A phenylalanine flanked by two arginines marks one loop of Imm1, an immunity protein from Actinomycetes and the target of this 74-residue minibinder. Every structure and outcome here comes from a predictive model, and no binding was measured.

Target: MILNALTRHGWHYAETLEAQLQLASQLLETLPPESSTGRFRDPGGDAVFSFSDRIHDDVTELPTNFLRVGLNSKTGYGALIWFVSERDPRKGGIYEQTWISDNPSPPARDPRVVSDPGGPRFHHLRSTLPRARVQAAIDEFCRTGTGDRPACVDWVIGHPSGRRQDEPHIDYPPAVDDPWA

Starting binder: LKELIREIREEVRQFLRLLRRFLRFVREVEEEEDPTEEEAEAEAAAVEEARKYVIFQFKMLLITIHALIKRYFR

Predicted structure:
Amino acid sequence: MILNALTRHGWHYAETLEAQLQLASQLLETLPPESSTGRFRDPGGDAVFSFSDRIHDDVTELPTNFLRVGLNSKTGYGALIWFVSERDPRKGGIYEQTWISDNPSPPARDPRVVSDPGGPRFHHLRSTLPRARVQAAIDEFCRTGTGDRPACVDWVIGHPSGRRQDEPHIDYPPAVDDPWA
Amino acid sequence: LKELIREIREEVRQFLRLLRRFLRFVREVEEEEDPTEEEAEAEAAAVEEARKYVIFQFKMLLITIHALIKRYFR
Repeated sequence: MILNALTRHGWHYAETLEAQLQLASQLLETLPPESSTGRFRDPGGDAVFSFSDRIHDDVTELPTNFLRVGLNSKTGYGALIWFVSERDPRKGGIYEQTWISDNPSPPARDPRVVSDPGGPRFHHLRSTLPRARVQAAIDEFCRTGTGDRPACVDWVIGHPSGRRQDEPHIDYPPAVDDPWA
Repeated sequence: LKELIREIREEVRQFLRLLRRFLRFVREVEEEEDPTEEEAEAEAAAVEEARKYVIFQFKMLLITIHALIKRYFR
């Protein structure tokens, strides 16, 4: 399986696990921060990662699995969106929905991780993860090599734009120590 | 079907907002009178970076729409 990555600089790819981890680390390090000046406000860097049997390009093949990563290097937070183009009926539910990263211990202030550049819009606080957690999820994605949803972070159902299904339910803390669980 | 069309429409609207912001930025740069050589160089670089970002987001739009359609029709 080949790791394909799409950034504003085009498609990149890596075939061995070592090269895949190196590519992902390099891309995360080079994602531009949110612009604080200028007439065209850049809301920050994002990239998408995908595994396939072939190299993607603009013409011949589209990815079937997607791990989209946003990162604000100034705040040290990122966020993840995972989805696939096809269902797997053997695994129902997971492969029928779009999933957004979920953080049970969110930052106190909006770390401004881009979700939708059009507005722009930023991920909900509960979707944002420290950079180390984002890196761990990408590393797992590479080590698995199948395009499956990383297990080392929590997820909530949402939309490809990053909008969460549980908005506005996110206004109160989750029941972490529910005695009836 | 209705939900698929709604999702696609929302994705397209968000991209069109980005495109509109980019085109406005380009027009503002073109209308600037007598920039210094340093200002012109910086503005050209900023326009190029903005163009790359818009192109990236257009590719993301196509990928997202394709994925939504394929998931719906299996």

That phenylalanine, target F40, lies between the binder's two helices. Helix 1 also follows the target's D116–G118 loop, while helix 2 crosses strand residues L6, V48, F66 and F83. Each round alters the incumbent, the best design so far.

## Round 1: A50->M, A67->Y, R74->V

On helix 2, A50 touches target F40, and A67 touches target F66, F83 and S85. The terminal R74 lies against the similarly charged target R87. Predicted affinity decreases. M50 keeps F40, Y67 meets target Q97 and P160 instead, and V74 has no lasting partner. Crowding at either former alanine is plausible but not isolated.

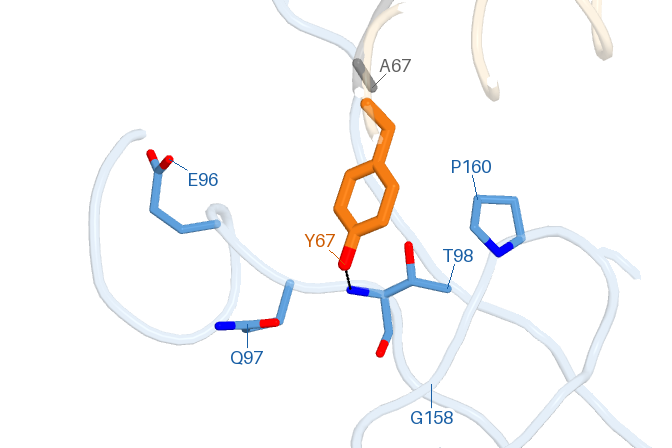
A67->Y near target Q97 and P160, with the old binder overlaid on the new pose (old side chain gray, new orange, target blue). These views use one predicted model apiece and draw its polar contacts as dashes; the discussion ignores those that don't recur across predictions.

## Round 2: A67->G

This change removes only the methyl group facing target F66, F83 and S85. It is predicted to destabilize the complex. G67 makes no persistent contact, so lost packing and glycine's poor helix propensity may both contribute.

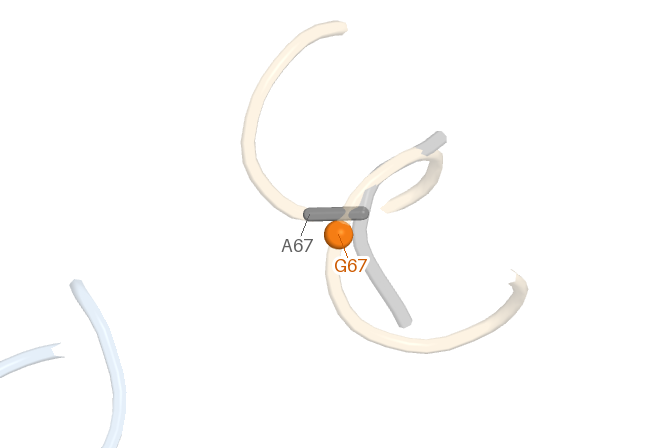
A67->G, with the old binder overlaid on the new pose and no target residue near enough to draw.

## Round 3: E10->Q

E10, on helix 1, grazes target R121. Predicted affinity holds steady. Q10 brushes target R163 instead, suggesting a peripheral position whose charge matters little.

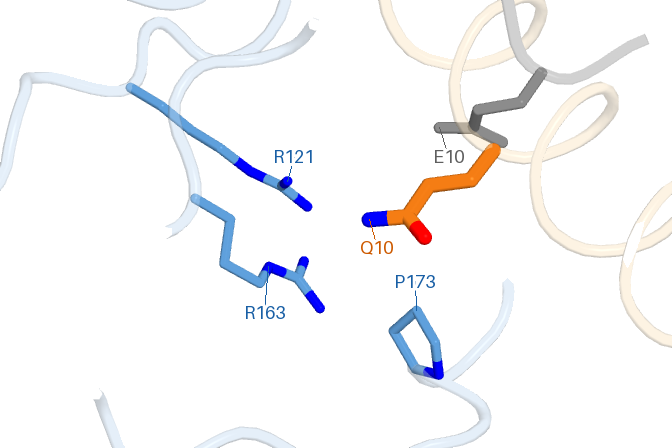
E10->Q with target R121, R163 and P173.

## Round 4: K52->S

K52, on helix 2, rests against target R8. The modelled interface is essentially unchanged. Serine still reaches R8, so the long, charged side chain seems dispensable.

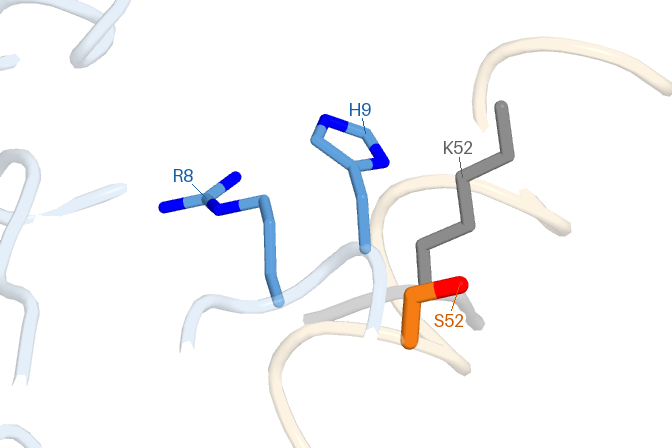
K52->S with target R8 and H9.

## Round 5: F22->Y, F25->L, R74->D

On helix 1, F22 skims target F40, and F25 covers target R39 and F40; R74 adjoins target R87. The variant is predicted to bind more weakly. Y22 and L25 keep the same partners, while D74 forms no salt bridge with R87. Losing the ring at 25 may cost packing, though any of these changes could be responsible.

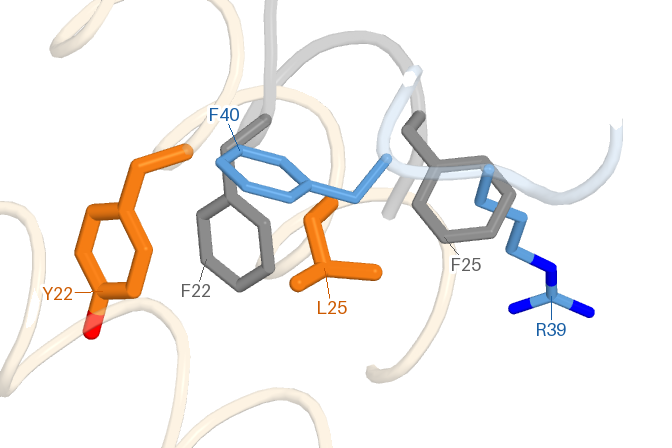
F25->L and F22->Y with target R39 and F40.

## Round 6: Y53->L

Y53, midway along helix 2, sits among target R8, F40, P43 and P117. The change is predicted to stabilize the complex, and this design becomes the incumbent. L53 keeps all but P43. Binder E49 gains a salt bridge to target R8 and binder K52 reaches target H9, although binder Q57 loses its hydrogen bond to target D46. A smaller hydrophobic side chain probably lets the helix settle against the R8 loop.

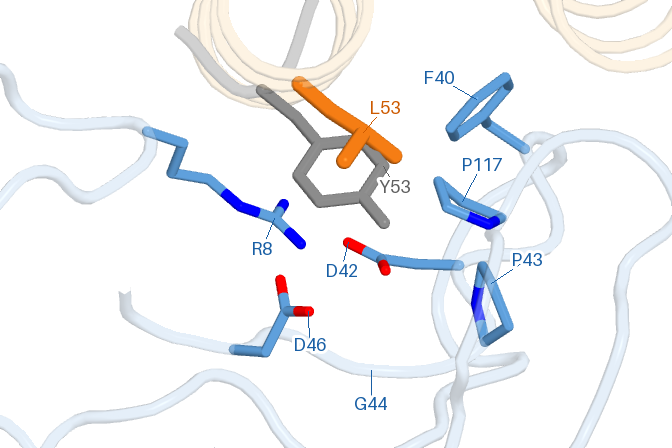
Y53->L with target residues including R8, F40, P43 and P117.

## Round 7: T64->K

T64, on helix 2, touches target P160. The variant is predicted to bind about as well. K64 keeps P160 and pairs with target D116, but approaches the positive target R68, whose hydrogen bond to binder Q57 disappears. Gain and loss may cancel.

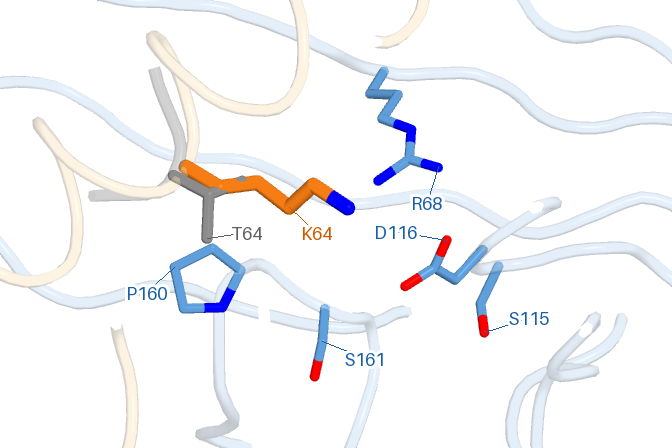
T64->K with target residues including R68, D116 and P160.

## Round 8: E32->Q

E32, in the binder's connecting loop, forms a salt bridge with target R39. Predicted affinity stays level. Q32 hydrogen-bonds to the same arginine, so a neutral polar partner apparently suffices.

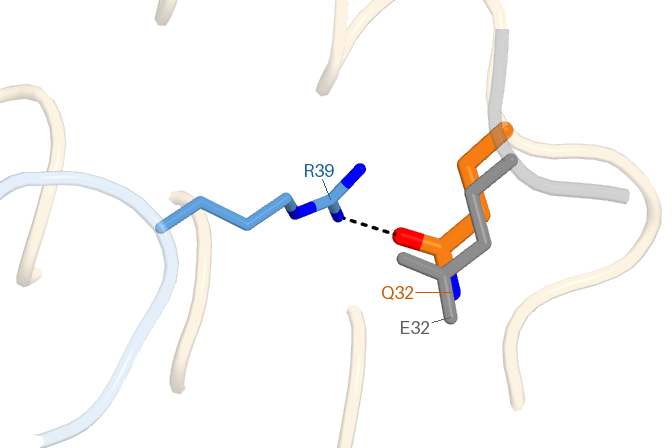
E32->Q with target R39.

## Round 9: E7->L, K52->E, M60->F

E7, on helix 1, hydrogen-bonds to target H159. On helix 2, K52 touches target R8 and H9, and M60 lies over target V48 and R68. The modelled interface deteriorates. L7 loses H159, E52 retains only R8, and F60 extends to target F83 and P160. The rigid ring may fit less well than flexible methionine, but its effect is not separated from the others.

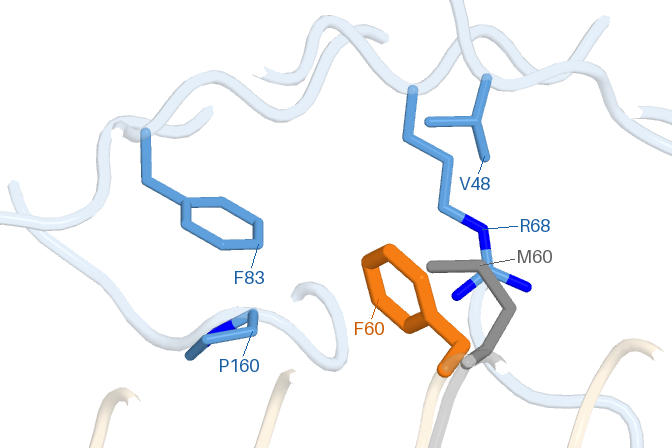
M60->F with target V48, R68, F83 and P160.

## Round 10: E28->D, F56->N, A67->L

E28, on helix 1, grazes target R39. On helix 2, F56 spans target L6, T7, R8, D46 and V48, and A67 now touches just target F83. Predicted affinity is about the same. N56 keeps only R8, L67 stays on F83, and D28 gains a backbone hydrogen bond with R39. Binder R21 also reaches target W180 and A181. Such gains might offset the lost ring, though the contacts leave this unsettled.

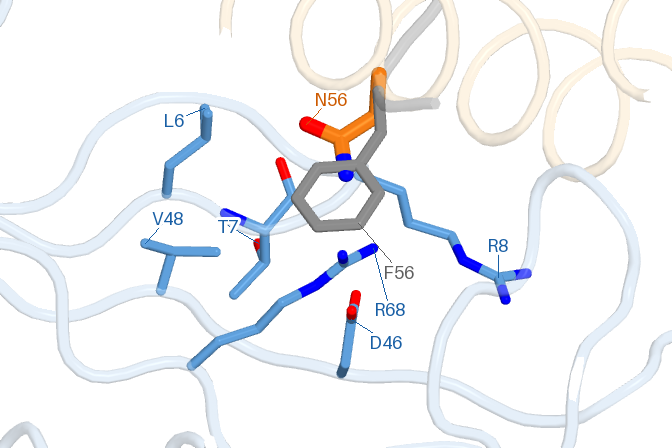
F56->N with target L6, T7, R8, D46, V48 and R68.

## Round 11: E7->H

Here the binder's hydrogen bond from E7 to target H159 is tested alone. The predicted stability of the complex hardly moves. H7 leans against H159, and that contact may substitute for the bond.

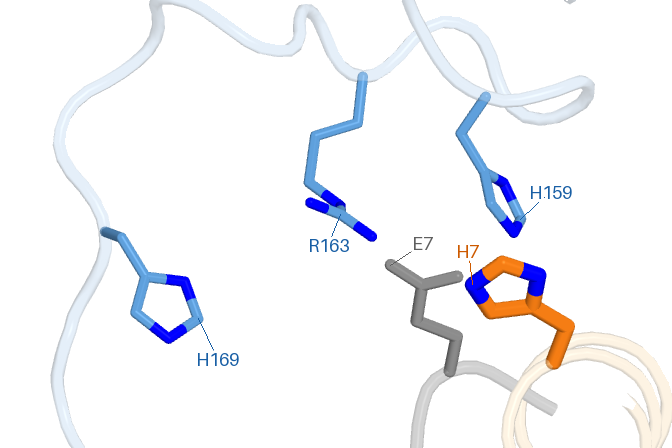
E7->H with target H159, R163 and H169.

## Round 12: A50->L

A50 presents its methyl group to target F40. The variant is predicted to bind worse. Leucine touches F40 but gains no other partner. Together with methionine in round 1, this suggests there is little room beside the ring.

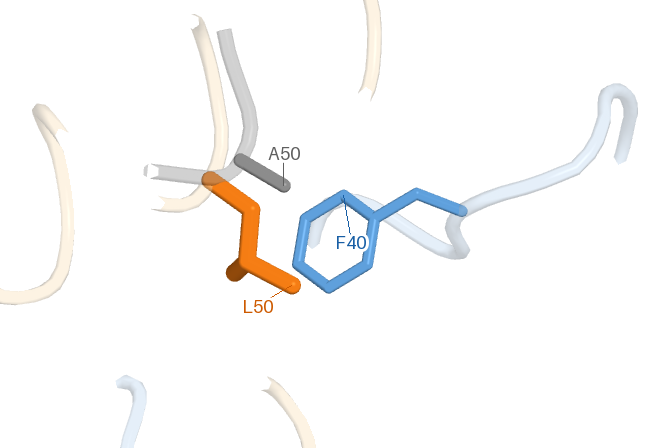
A50->L with target F40.

## Round 13: E7->K, F25->Q, A50->L

E7 bonds to target H159, F25 covers target R39 and F40, and A50 abuts F40. Predicted affinity decreases. K7 loses its partner, Q25 keeps only F40, and L50 merely brushes target R41. F40 shifts from binder L53 toward binder V29 and A46. A50->L, unfavorable alone, could account for the decline.

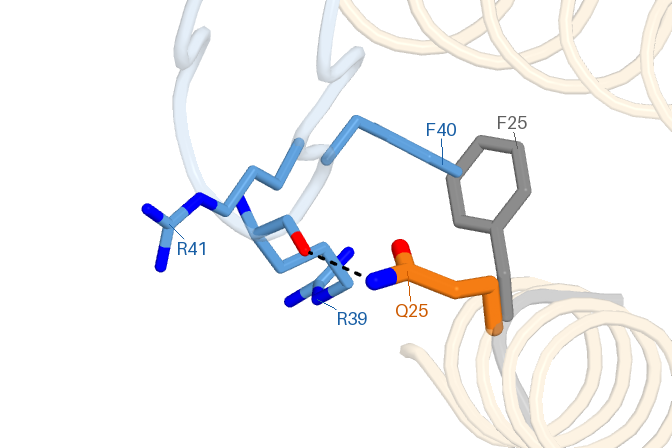
F25->Q with target R39, F40 and R41.

## Round 14: E49->A

E49, on helix 2, makes a salt bridge to target R8 and a hydrogen bond to target H9. The modelled interface neither improves nor deteriorates. Alanine loses both, so these links are probably not the main source of the gain in round 6.

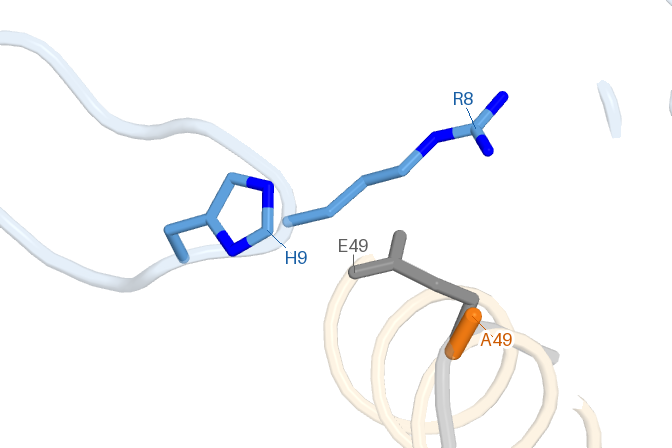
E49->A with target R8 and H9.

## Round 15: R17->K, A67->G, R71->E

R17, on helix 1, pairs with target D178. A67 touches target F83, and R71, at the end of helix 2, hovers near target E96, Q97, G158 and H159. The variant is predicted to bind more tightly and becomes the incumbent, carrying all three changes alongside L53.

K17 rests on target G118, and G67 makes a backbone hydrogen bond with Q97. E71 forms a salt bridge with target R90, hydrogen-bonds to the backbone of target E86 and lies against Q97. The charge reversal plausibly anchors the helix end. Glycine, unfavorable alone in round 2, may suit this new arrangement or simply be outweighed.

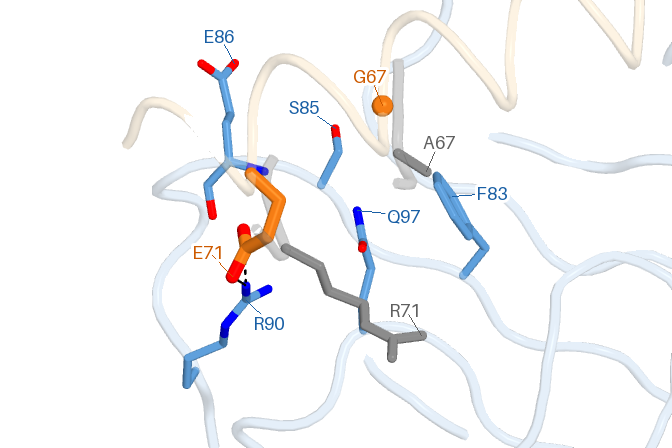
R71->E and A67->G with target F83, S85, E86, R90 and Q97, the old binder overlaid on the new pose.

## Round 16: K17->R, R20->L, E49->Q

K17 touches target G118, its helix 1 neighbor R20 has no regular partner, and E49 engages target R8 and H9. Predicted affinity is effectively unchanged. R17 keeps G118, L20 stays unengaged, and Q49 makes a backbone hydrogen bond with R8. This hints that lysine at 17 contributed little to the preceding gain.

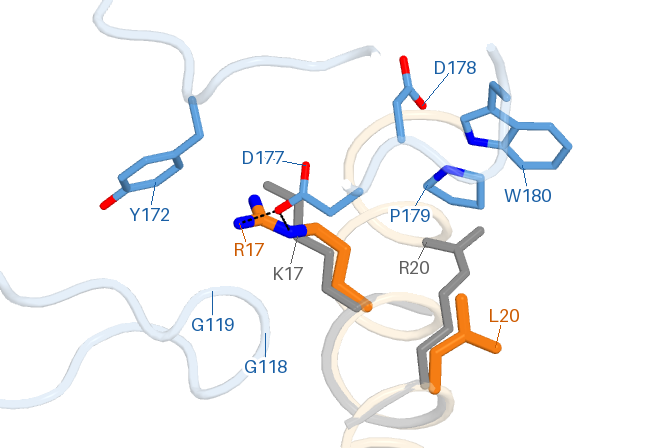
K17->R and R20->L with target residues including G118, D178 and W180.

## What the predictions favor

The best design is that of round 15, with R17->K, Y53->L, A67->G and R71->E. It is predicted to bind far better than the start, and its interface is modelled with confidence.

Final binder: LKELIREIREEVRQFLKLLRRFLRFVREVEEEEDPTEEEAEAEAAAVEEARKLVIFQFKMLLITIHGLIKEYFR

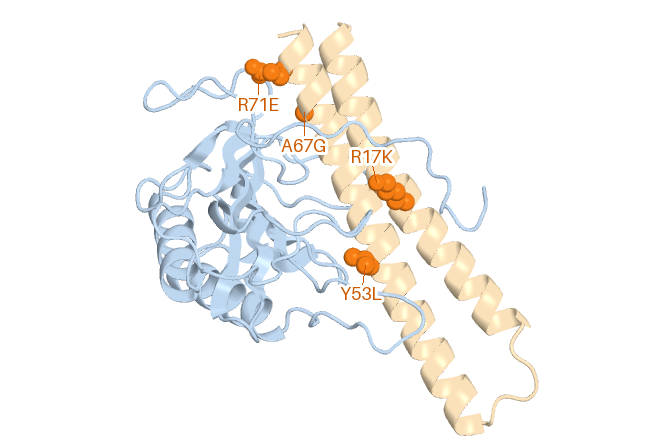
The final complex, with the target pale blue, the binder pale orange and changed side chains as orange spheres.

Around target F40, the predictions favor alanine at binder position 50 and leucine over tyrosine at 53, each supported by a single change. Binder F25 and M60 are worth keeping, though their replacements fared worse only in combination. Binder L18 and R21 hold the target's P117–G118 loop, Q57 bonds to target R68, and I63 covers target F66; none was varied. Binder F56 has broad contacts, yet its loss was tolerated in one combination.

Near target R90 and Q97, the favored arrangement is glutamate at binder 71 with glycine at 67. Binder positions 7, 10, 32, 49, 52 and 64 each accept a substitution with little predicted effect. Avoid bulk at 50, glycine at 67 on its own, and the assumption that every salt bridge adds predicted affinity.